# Tuning an antibody Fv against ribosomal protein uL14

The target is uL14, a protein of the large ribosomal subunit of *Nautilia profundicola*. The binding site is a patch of strands bearing valine, isoleucine and phenylalanine side chains, with many charged residues, chiefly lysines, in and around it.

Target sequence: MIQPFTRLKVADNSGAKEIMCIKVLGGSKRRYASVGDIIVASVKKALPNGKIKKGQVVKAVIVRTKKEVQRENGSLIRFDDNAAVIIDAKKEPIGTRIFGPIAREVRYEGFQKITSLAPEVL

Starting Fv: VH: QVQLVQSGAEVKKPGASVKVSCKAFGYTFLDYAIHWVRQAPGQGLEWVGWIYPETGHTNYAQKFQGRVTMTRDTSISTAYMELSRLRSDDTAVYYCARLDDDAFYLDIWGQGTMVTVSS VL: DIQMTQSPSSVSASVGDRVTIACRASESVGGYLNWYQQRPGKAPQLLIYAADDLASGVPSRFSGSGSGTDFTLTINSLQPEDFATYYCQQSNYIPYTFGGGTKLEIK

Here is the predicted structure of the unmutated complex.
């Protein structure tokens, strides 16, 4: 589960490498985020000379979580890391490539472009 | 009505501190960051920093680091900005504003609090 | 820190005119660019967010455009109530930074 202070890998080629969750979007009752949810985060690691800078505040969509996600058929899926993809003001991915598998819930939450760029959707 | 109401004007001597309050009405205080922006007389707008009320996370412009503290009291939906070791060039109107994080914009502003620093 | 440069610093225009204000960022801010209107003696008010989206209640004579480093605010058919100072502001990088302002005066 993703909450404030959780660190996530950045699963795109945006130039950011690690982000830290500041806030979970979705109102005051939303305390945790999972795959397909949007967070506000600060960039903790970034490539030198990249467009995204360390300390920058970004929006990101969660694409992998270590915490299990329950599917409608009762099965569970989880990943080896917590990862997110950075999005712009119009909720479009700012990178052009997605690294590693992503949860299929990302598509069902309206991020079809992100799932189309991923090598594998689980 | 959604609004932010700030405390009244302050007159301070150099070296003193000031604490400005910003009370939120008509929306869920915990859901939105509060930003502080100041405007010296006849000058433009200068960002001071922000606080997320739910978590207490803050970020301050480097110019104010070490002199500014932003806090909140969630039980009364009020944010505070305290600025210490005041100088004459801290004379300004201090605004609080609500950030909408859909695209990071300041959609609701308080009326401003004039802080005058004079010897 | 990202410097935001507005031009012109002031403009004098008549009711009904079309006015264009430019804002340039020292580094790309993507689409995280907002415009605020400040009438004399009042707090700023949001006009445009995300470069080109009108805030609620803002008349359609206001429009924004641009991306990256170069942005424009346009006021079509200037009205007397548009006498104010206009600020652009980037929100892609902390600290958030504002342009120096453009004072619009009615002839």
């Amino acid at each position: 589960m993703i909450q404030p202070f959780t660190r996530l890998k950045v699963a795109d080629n945006s130039g950011a490498k690690e982000i830290m969750c500041i806030k979970v979007l979705g109102g005051s009752k939303r305390r945790y985020a999972s795959v397909g949810d949007i967070i506000v985060a600060s960039v903790k690691k970034a490539l030198p000379n990249g467009k995204i800078k360390k300390g920058q505040v970004v929006k990101a969509v969660i694409v992998r979580t270590k915490k299990e996600v329950q599917r409608e058929n009762g099965s569970l899926i989880r990943f080896d890391d917590n990862a997110a993809v950075i999005i712009d003001a119009k909720k479009e991915p700012i990178g052009t490539r997605i690294f590693g598998p992503i949860a299929r819930e990302v598509r069902y939450e309206g991020f079809q472009k992100i799932t189309s760029l991923a090598p594998e959707v689980l | 009505q959604v609004q932010l109401v700030q405390s009244g004007a302050e007159v301070k001597k150099p070296g003193a501190s000031v604490k400005v309050s910003c009370k939120a009405f008509g929306y869920t205080f915990l859901d939105y960051a509060i930003h502080w922006v100041r405007q010296a007389p006849g000058q433009g707008l200068e960002w001071v920093g922000w606080i997320y009320p739910e978590t207490g996370h803050t970020n301050y412009a480097q110019k104010f680091q070490g002199r500014v503290t932003m806090t909140r009291d969630t039980s009364i939906s009020t944010a505070y900005m305290e600025l210490s070791r005041l100088r004459s060039d801290d004379t300004a109107v201090y605004y609080c504003a609500r950030l909408d994080d859909d695209a990071f914009y300041l959609d609701i502003w308080g009326q401003g609090t004039m802080v005058t620093v004079s010897s | 820190d990202i410097q935001m440069t507005q031009s012109p610093s002031s403009v004098s225009a008549s009711v009904g005119d079309r006015v264009t204000i430019a804002c340039r960022a020292s580094e790309s801010v993507g689409g995280y660019l907002n415009w605020y209107q400040q009438r004399p003696g009042k707090a700023p008010q949001l006009l445009i967010y995300a470069a080109d989206d009108l805030a609620s209640g803002v008349p359609s004579r206001f429009s924004g455009s641009g991306s990256g480093t170069d942005f424009t605010l346009t006021i079509n058919s200037l009205q007397p109530e548009d006498f104010a100072t206009y600020y652009c502001q980037q929100s892609n990088y902390i600290p958030y930074t504002f342009g120096g302002g453009t004072k619009l005066e009615i002839k």

Residues are numbered sequentially along each chain, not by an antibody scheme. All structures and changes in binding described here are computed, and none is measured in the laboratory. Each step modifies the best design so far, called the reference, which is initially the starting Fv.

## Step 1. Heavy Asp31 and Phe104

Heavy p.Asp31Tyr + p.Phe104Met is predicted to render the binder less sticky toward the target. In the reference, heavy Asp31 makes a backbone hydrogen bond to target Lys23, while heavy Phe104 rests on target Val40, Val57, Val58 and Lys59. The variant cannot be placed reliably and is dropped. Flexible methionine may cover the valines less well than a ring, but the two substitutions are not separated here.

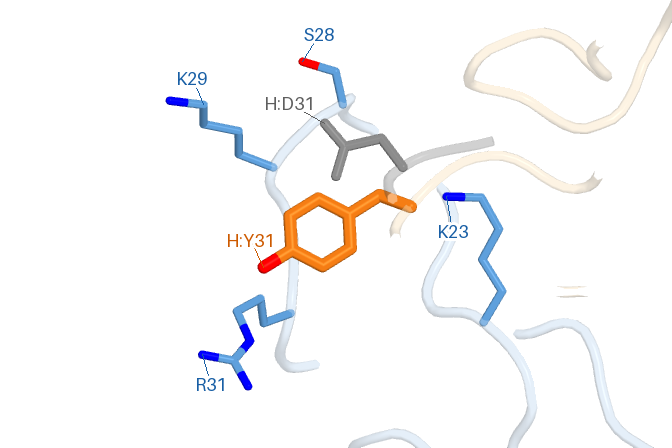
Heavy p.Asp31Tyr near target Lys23, Ser28, Lys29 and Arg31, with the old binder laid onto the new pose, the old side chain gray, the new one orange and target residues blue. Throughout, dashed lines are the polar contacts of just the one model drawn; the discussion ignores those that don't recur across predictions.

## Step 2. Heavy Tyr52 and light Ala50

Swapping in heavy p.Tyr52Glu + light p.Ala50Phe is expected to leave a weaker binder, so the reference stands. Heavy Tyr52 lies against target Ile22 and Lys23, whereas light Ala50 only grazes target Ala89 and Lys90. Glutamate is plausibly a poor partner for isoleucine, although no dependable structure shows which substitution is responsible.

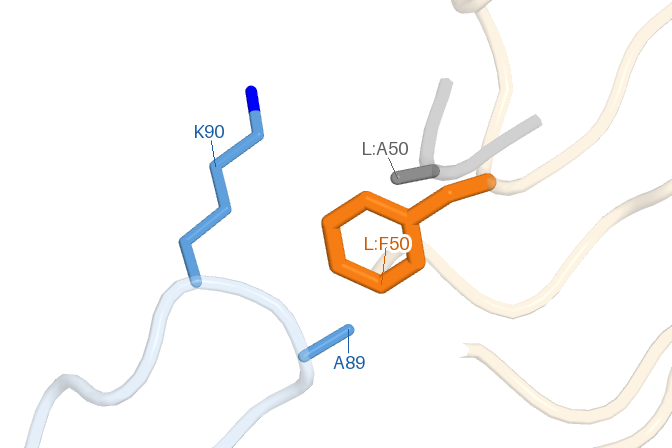
Light p.Ala50Phe beside target Ala89 and Lys90.

## Step 3. Heavy Phe104

The heavy p.Phe104Trp variant loses predicted affinity and is set aside. Phenylalanine fits against the target's valines and Lys59, but with tryptophan the binding arrangement becomes uncertain. Both are aromatic, which suggests that this CDR-H3 position depends on size and shape as well as hydrophobicity.

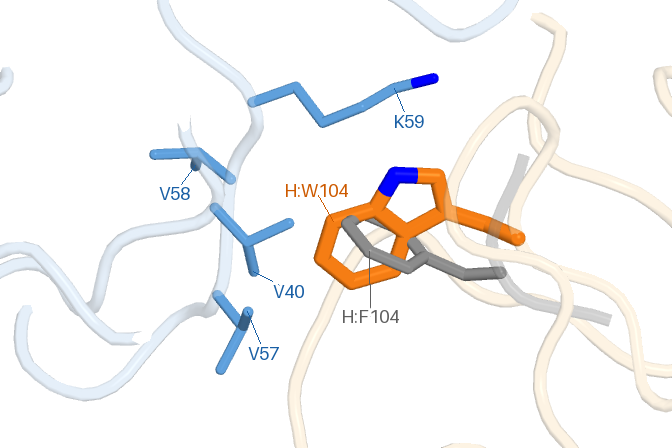
Heavy p.Phe104Trp with target Val40, Val57, Val58 and Lys59.

## Step 4. Heavy Thr55 and Asp102

For heavy p.Thr55Tyr + p.Asp102Trp, the prediction is a probable wash, and the reference stays. Heavy Tyr55 keeps threonine's contact with target Pro4 and adds Phe5. Heavy Trp102 retains the backbone hydrogen bond to target Lys59, but exchanges salt bridges with Lys59 and Lys91 for packing against Leu25, Ile38 and Lys91. Neighboring contacts also shift. The added nonpolar contact may roughly repay the lost charge pairing.

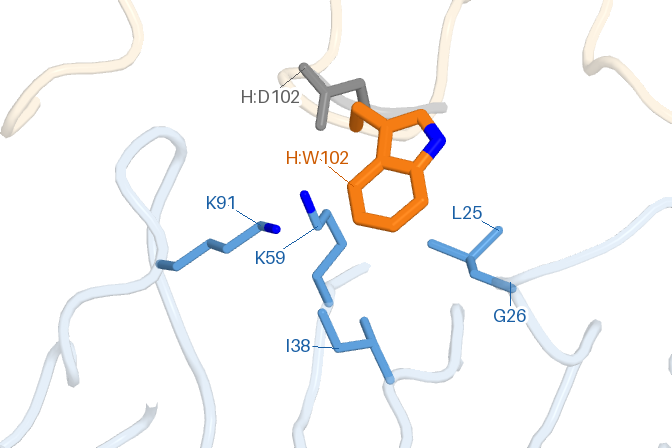
Heavy p.Asp102Trp among target Leu25, Ile38, Lys59 and Lys91.

## Step 5. Heavy His57 and Leu99

After heavy p.His57Leu + p.Leu99Thr, the modelled Fv likely binds more loosely, and the pair is discarded. Heavy His57 contacts target Phe5 and Ile22, while heavy Leu99 has no consistent target partner. The variant yields no trustworthy complex, so contacts do not explain the loss. An indirect effect on the shape of CDR-H3 is possible.

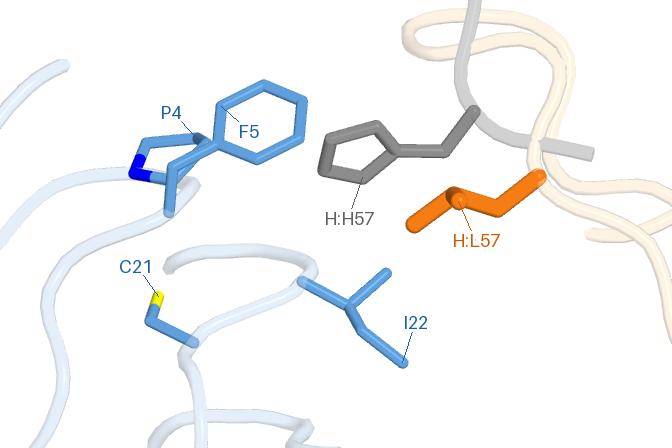
Heavy p.His57Leu near target Pro4, Phe5 and Ile22.

## Step 6. Heavy Asp31 and Thr55

Heavy p.Asp31Thr + p.Thr55Leu renders the binder less sticky in the prediction and is not kept. One substitution removes a charge beside target Lys23, and the other enlarges a side chain resting on target Pro4. Either could matter, since the variant's position on the target is unresolved.

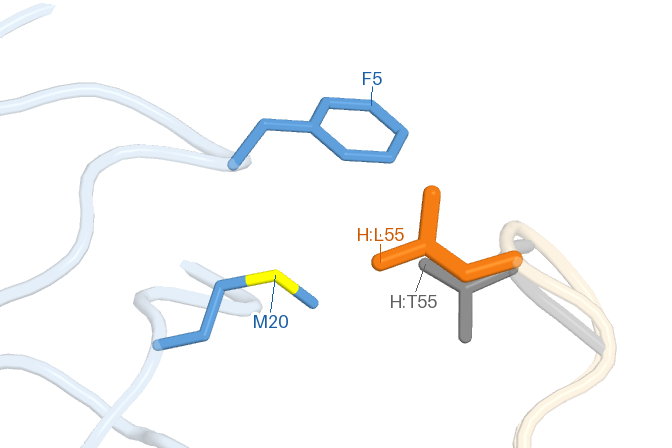
Heavy p.Thr55Leu near target Phe5 and Met20, with the old binder laid onto the new pose.

## Step 7. Heavy His57 and light Ala50

Introducing heavy p.His57Ile + light p.Ala50Glu is expected to give a weaker binder, leaving the reference unchanged. A branched side chain replaces the ring against target Phe5 and Ile22, and an acid replaces the alanine near target Lys90. The charges look complementary, but no reliable structure emerges to show a salt bridge or assign the loss.

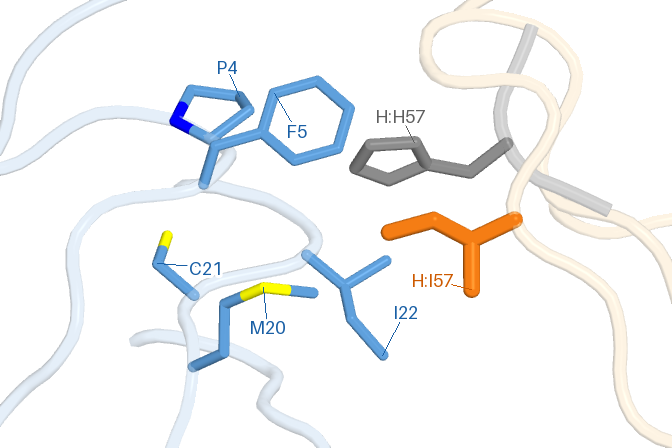
Heavy p.His57Ile with target Pro4, Phe5, Met20 and Ile22.

## Step 8. Light Tyr32

The light p.Tyr32Glu variant loses computed affinity and is rejected. Light Tyr32 lies against target Asp88 and Ala89, whereas the variant has no well-defined placement. Losing the ring probably costs packing, and the new carboxylate may also repel target Asp88.

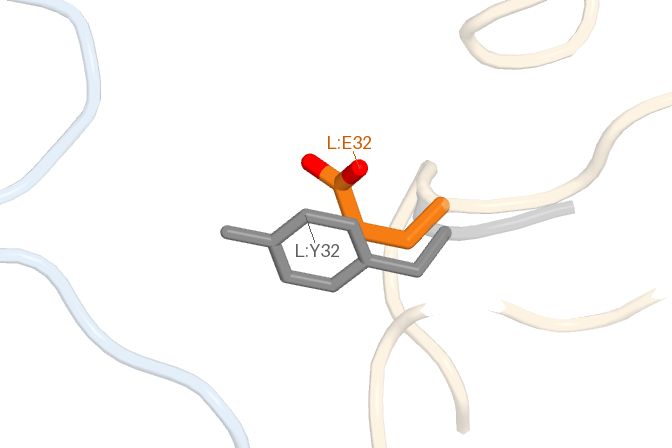
Light p.Tyr32Glu, with the old binder laid onto the new pose and no target residue close enough to draw.

## Step 9. Light Tyr32 and Asn92

For light p.Tyr32Ile + p.Asn92Thr, the prediction is probable impairment, so neither is retained. The pair removes the same ring and alters light Asn92, which hydrogen-bonds to target Gln56. The new contacts cannot be established. The result fits a preference for tyrosine at light position 32, though losing the asparagine may contribute.

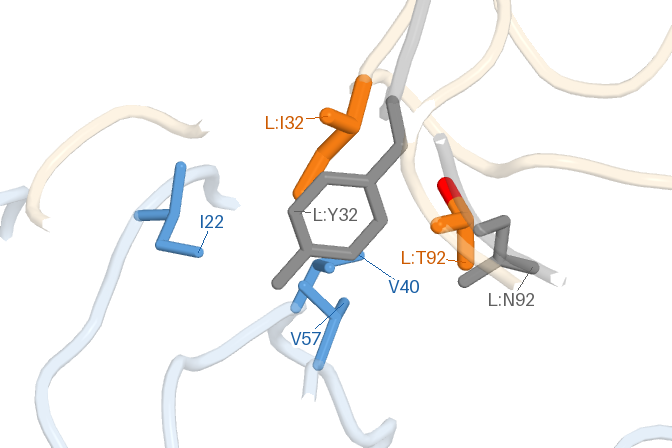
Light p.Tyr32Ile + p.Asn92Thr with target Ile22, Val40 and Val57, the old binder laid onto the new pose.

## Step 10. Heavy Asp101

After heavy p.Asp101Ile, the Fv is predicted to bind more loosely, and the reference holds. Heavy Asp101 forms a salt bridge with target Lys23, touches Val40 and makes a backbone hydrogen bond to Lys59. Isoleucine might suit the valine but cannot pair with a charge, which may be why no convincing complex is found.

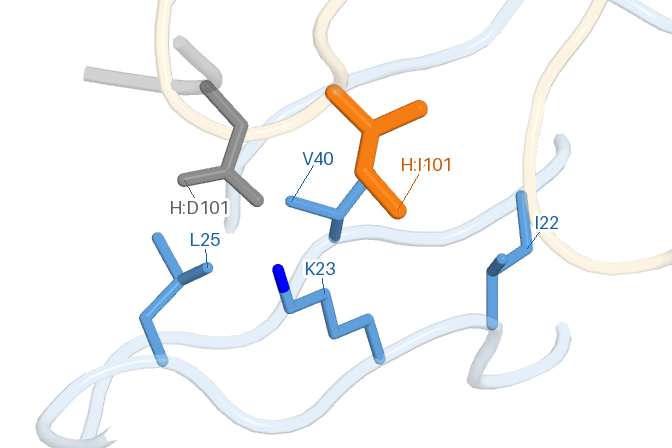
Heavy p.Asp101Ile among target Ile22, Lys23, Leu25 and Val40.

## Step 11. Light Tyr93

Light p.Tyr93Asn is predicted to render the binder stickier, and this variant becomes the reference. Tyrosine lies against target Lys53 and Gln56, while asparagine touches only Gln56. Heavy Thr55 gains target Phe5, but contacts lapse between heavy Trp50 and target Ile22, heavy Tyr52 and target Lys23, and light Ile94 and target Gly55. These changes do not readily explain the gain. A small amide may simply suit this polar edge better.

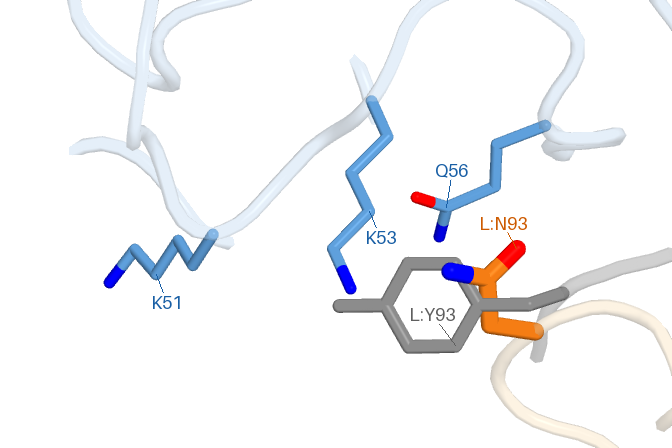
Light p.Tyr93Asn beside target Lys51, Lys53 and Gln56.

## Step 12. Heavy Asp31

Swapping in heavy p.Asp31Tyr alone is expected to leave an about equally good binder, so aspartate stays. Tyrosine preserves the backbone hydrogen bond to target Lys23, lies along Lys23, Gly27 and Ser28, and hydrogen-bonds to the Gly27 backbone. Packing lost elsewhere, at target Pro4, Ile22 and Asp88, may offset this. The tolerance points toward heavy p.Phe104Met as the liability in step 1, although the reference has since changed.

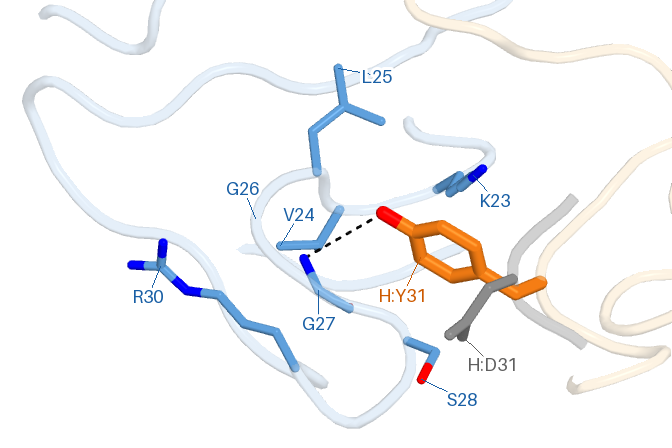
Heavy p.Asp31Tyr alongside target Lys23, Gly27 and Ser28.

## Step 13. Heavy Thr55 and Ala103

The heavy p.Thr55Ile + p.Ala103Tyr variant loses predicted affinity and is dropped. Heavy position 55 trades target Pro4 for Ile22 while keeping Phe5. Heavy Tyr103 settles against target Ala89, which alanine only brushes. Meanwhile, heavy His57 leaves target Phe5, and heavy Asp102 loses its salt bridge to target Lys59. The extra bulk may therefore disturb useful neighbors.

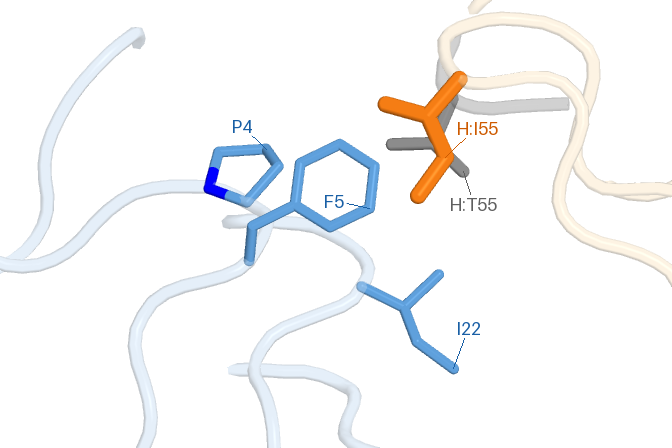
Heavy p.Thr55Ile with target Pro4, Phe5 and Ile22.

## Step 14. Heavy Asp102

For heavy p.Asp102Tyr, the prediction is a large impairment, and the reference is unchanged. Aspartate holds target Lys59 through a salt bridge and a backbone hydrogen bond, while the variant finds no dependable arrangement. Charge loss probably contributes but cannot be the whole explanation, because tryptophan is tolerated in step 4. There, its own packing or the accompanying substitution may compensate.

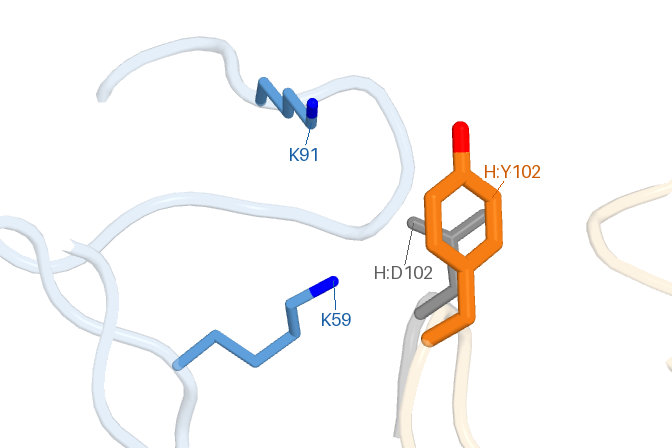
Heavy p.Asp102Tyr near target Lys59 and Lys91.

## Step 15. Heavy Glu54 and light Ala50

After heavy p.Glu54Tyr + light p.Ala50Phe, the modelled Fv likely binds slightly tighter, and both substitutions enter the reference. Heavy Glu54 pairs with target Arg31 in the starting design but has no stable partner by this step, so replacing it may cost little. Tyrosine there reaches target Pro4.

Light Phe50 covers target Ala89 and Lys90 in place of alanine's backbone hydrogen bond to Lys90. However, light Asp52 loses its salt bridge to that lysine, heavy Phe104 leaves target Val40, and light Asn93 leaves target Gln56. These trades may explain the small margin.

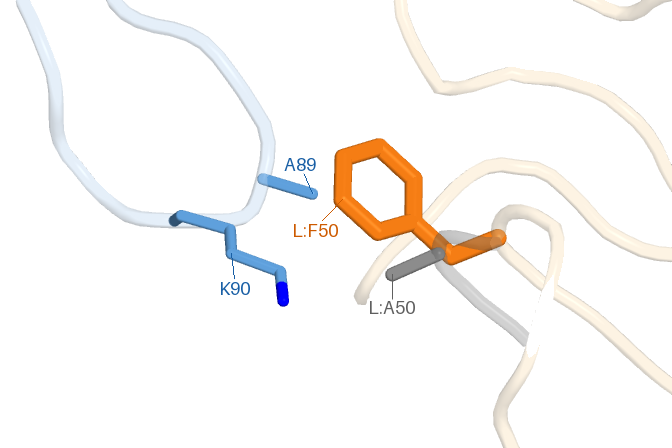
Light p.Ala50Phe with target Ala89 and Lys90.

## Step 16. Heavy His57 and light Phe50

Heavy p.His57Leu + light p.Phe50Ala is predicted to render the binder stickier, giving a new reference. Heavy Leu57 touches target Ile22, where histidine touches both Met20 and Ile22. The restored light Ala50 regains its backbone hydrogen bond to target Lys90. Farther away, heavy Thr28 meets target Lys29 and heavy Asp31 hydrogen-bonds to target Ser28 and the Lys29 backbone, while heavy Trp50 leaves target Val57.

Leucine is a natural partner for isoleucine, but neither substitution can take sole credit. The same leucine appears in step 5, so that loss may reflect heavy p.Leu99Thr or the earlier background.

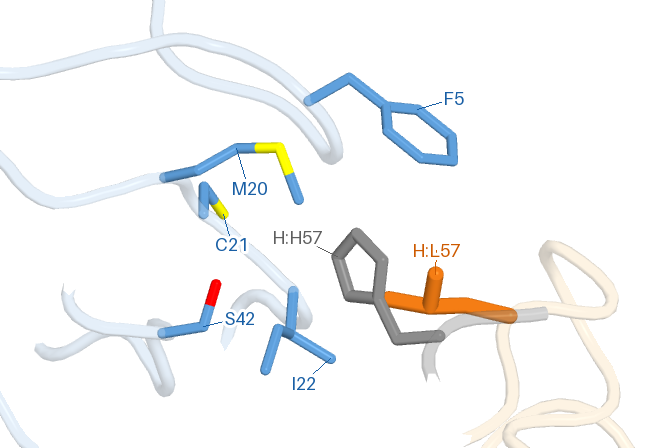
Heavy p.His57Leu among target Phe5, Met20, Ile22 and Ser42.

## The resulting design

The best design overall is that of step 16, carrying heavy p.Glu54Tyr + heavy p.His57Leu + light p.Tyr93Asn. It is predicted to bind far better than the starting Fv, with moderate confidence in the modelled interface.

Final Fv: VH: QVQLVQSGAEVKKPGASVKVSCKAFGYTFLDYAIHWVRQAPGQGLEWVGWIYPYTGLTNYAQKFQGRVTMTRDTSISTAYMELSRLRSDDTAVYYCARLDDDAFYLDIWGQGTMVTVSS VL: DIQMTQSPSSVSASVGDRVTIACRASESVGGYLNWYQQRPGKAPQLLIYAADDLASGVPSRFSGSGSGTDFTLTINSLQPEDFATYYCQQSNNIPYTFGGGTKLEIK

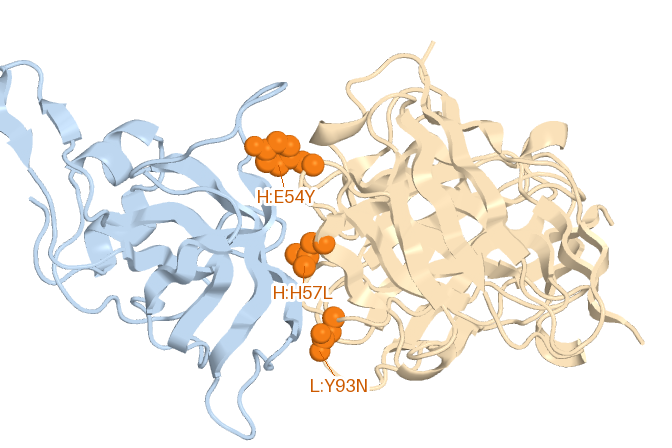
The whole final complex, with the target pale blue, the binder pale orange and side chains that differ from the start as orange spheres.

## What this target asks of a binder

The predictions favor a hydrophobic center flanked by acids. Heavy Phe104 covers target Val40 and Lys59, heavy Trp50 and Tyr52 meet target Ile22, and light Tyr32 lies on target Asp88 and Ala89. Heavy Asp101 and Asp102 pair with target Lys23 and Lys59, respectively. Light Glu27 pairs with target Lys53, and light Asp52 and Asp53 with target Lys90, though these light-chain acids and heavy Trp50 are untested.

At the edges, the predictions favor a small amide at light position 93 and, in combination, tyrosine at heavy 54 and leucine at heavy 57. Threonine at heavy 55 and alanine at light 50 suffice, while heavy 31 accepts aspartate or tyrosine. They disfavor enlarging heavy Phe104, removing the ring of light Tyr32, and giving up the CDR-H3 salt bridges without compensation. Added bulk alone brings no dependable predicted gain, since new contacts often come at the expense of existing ones.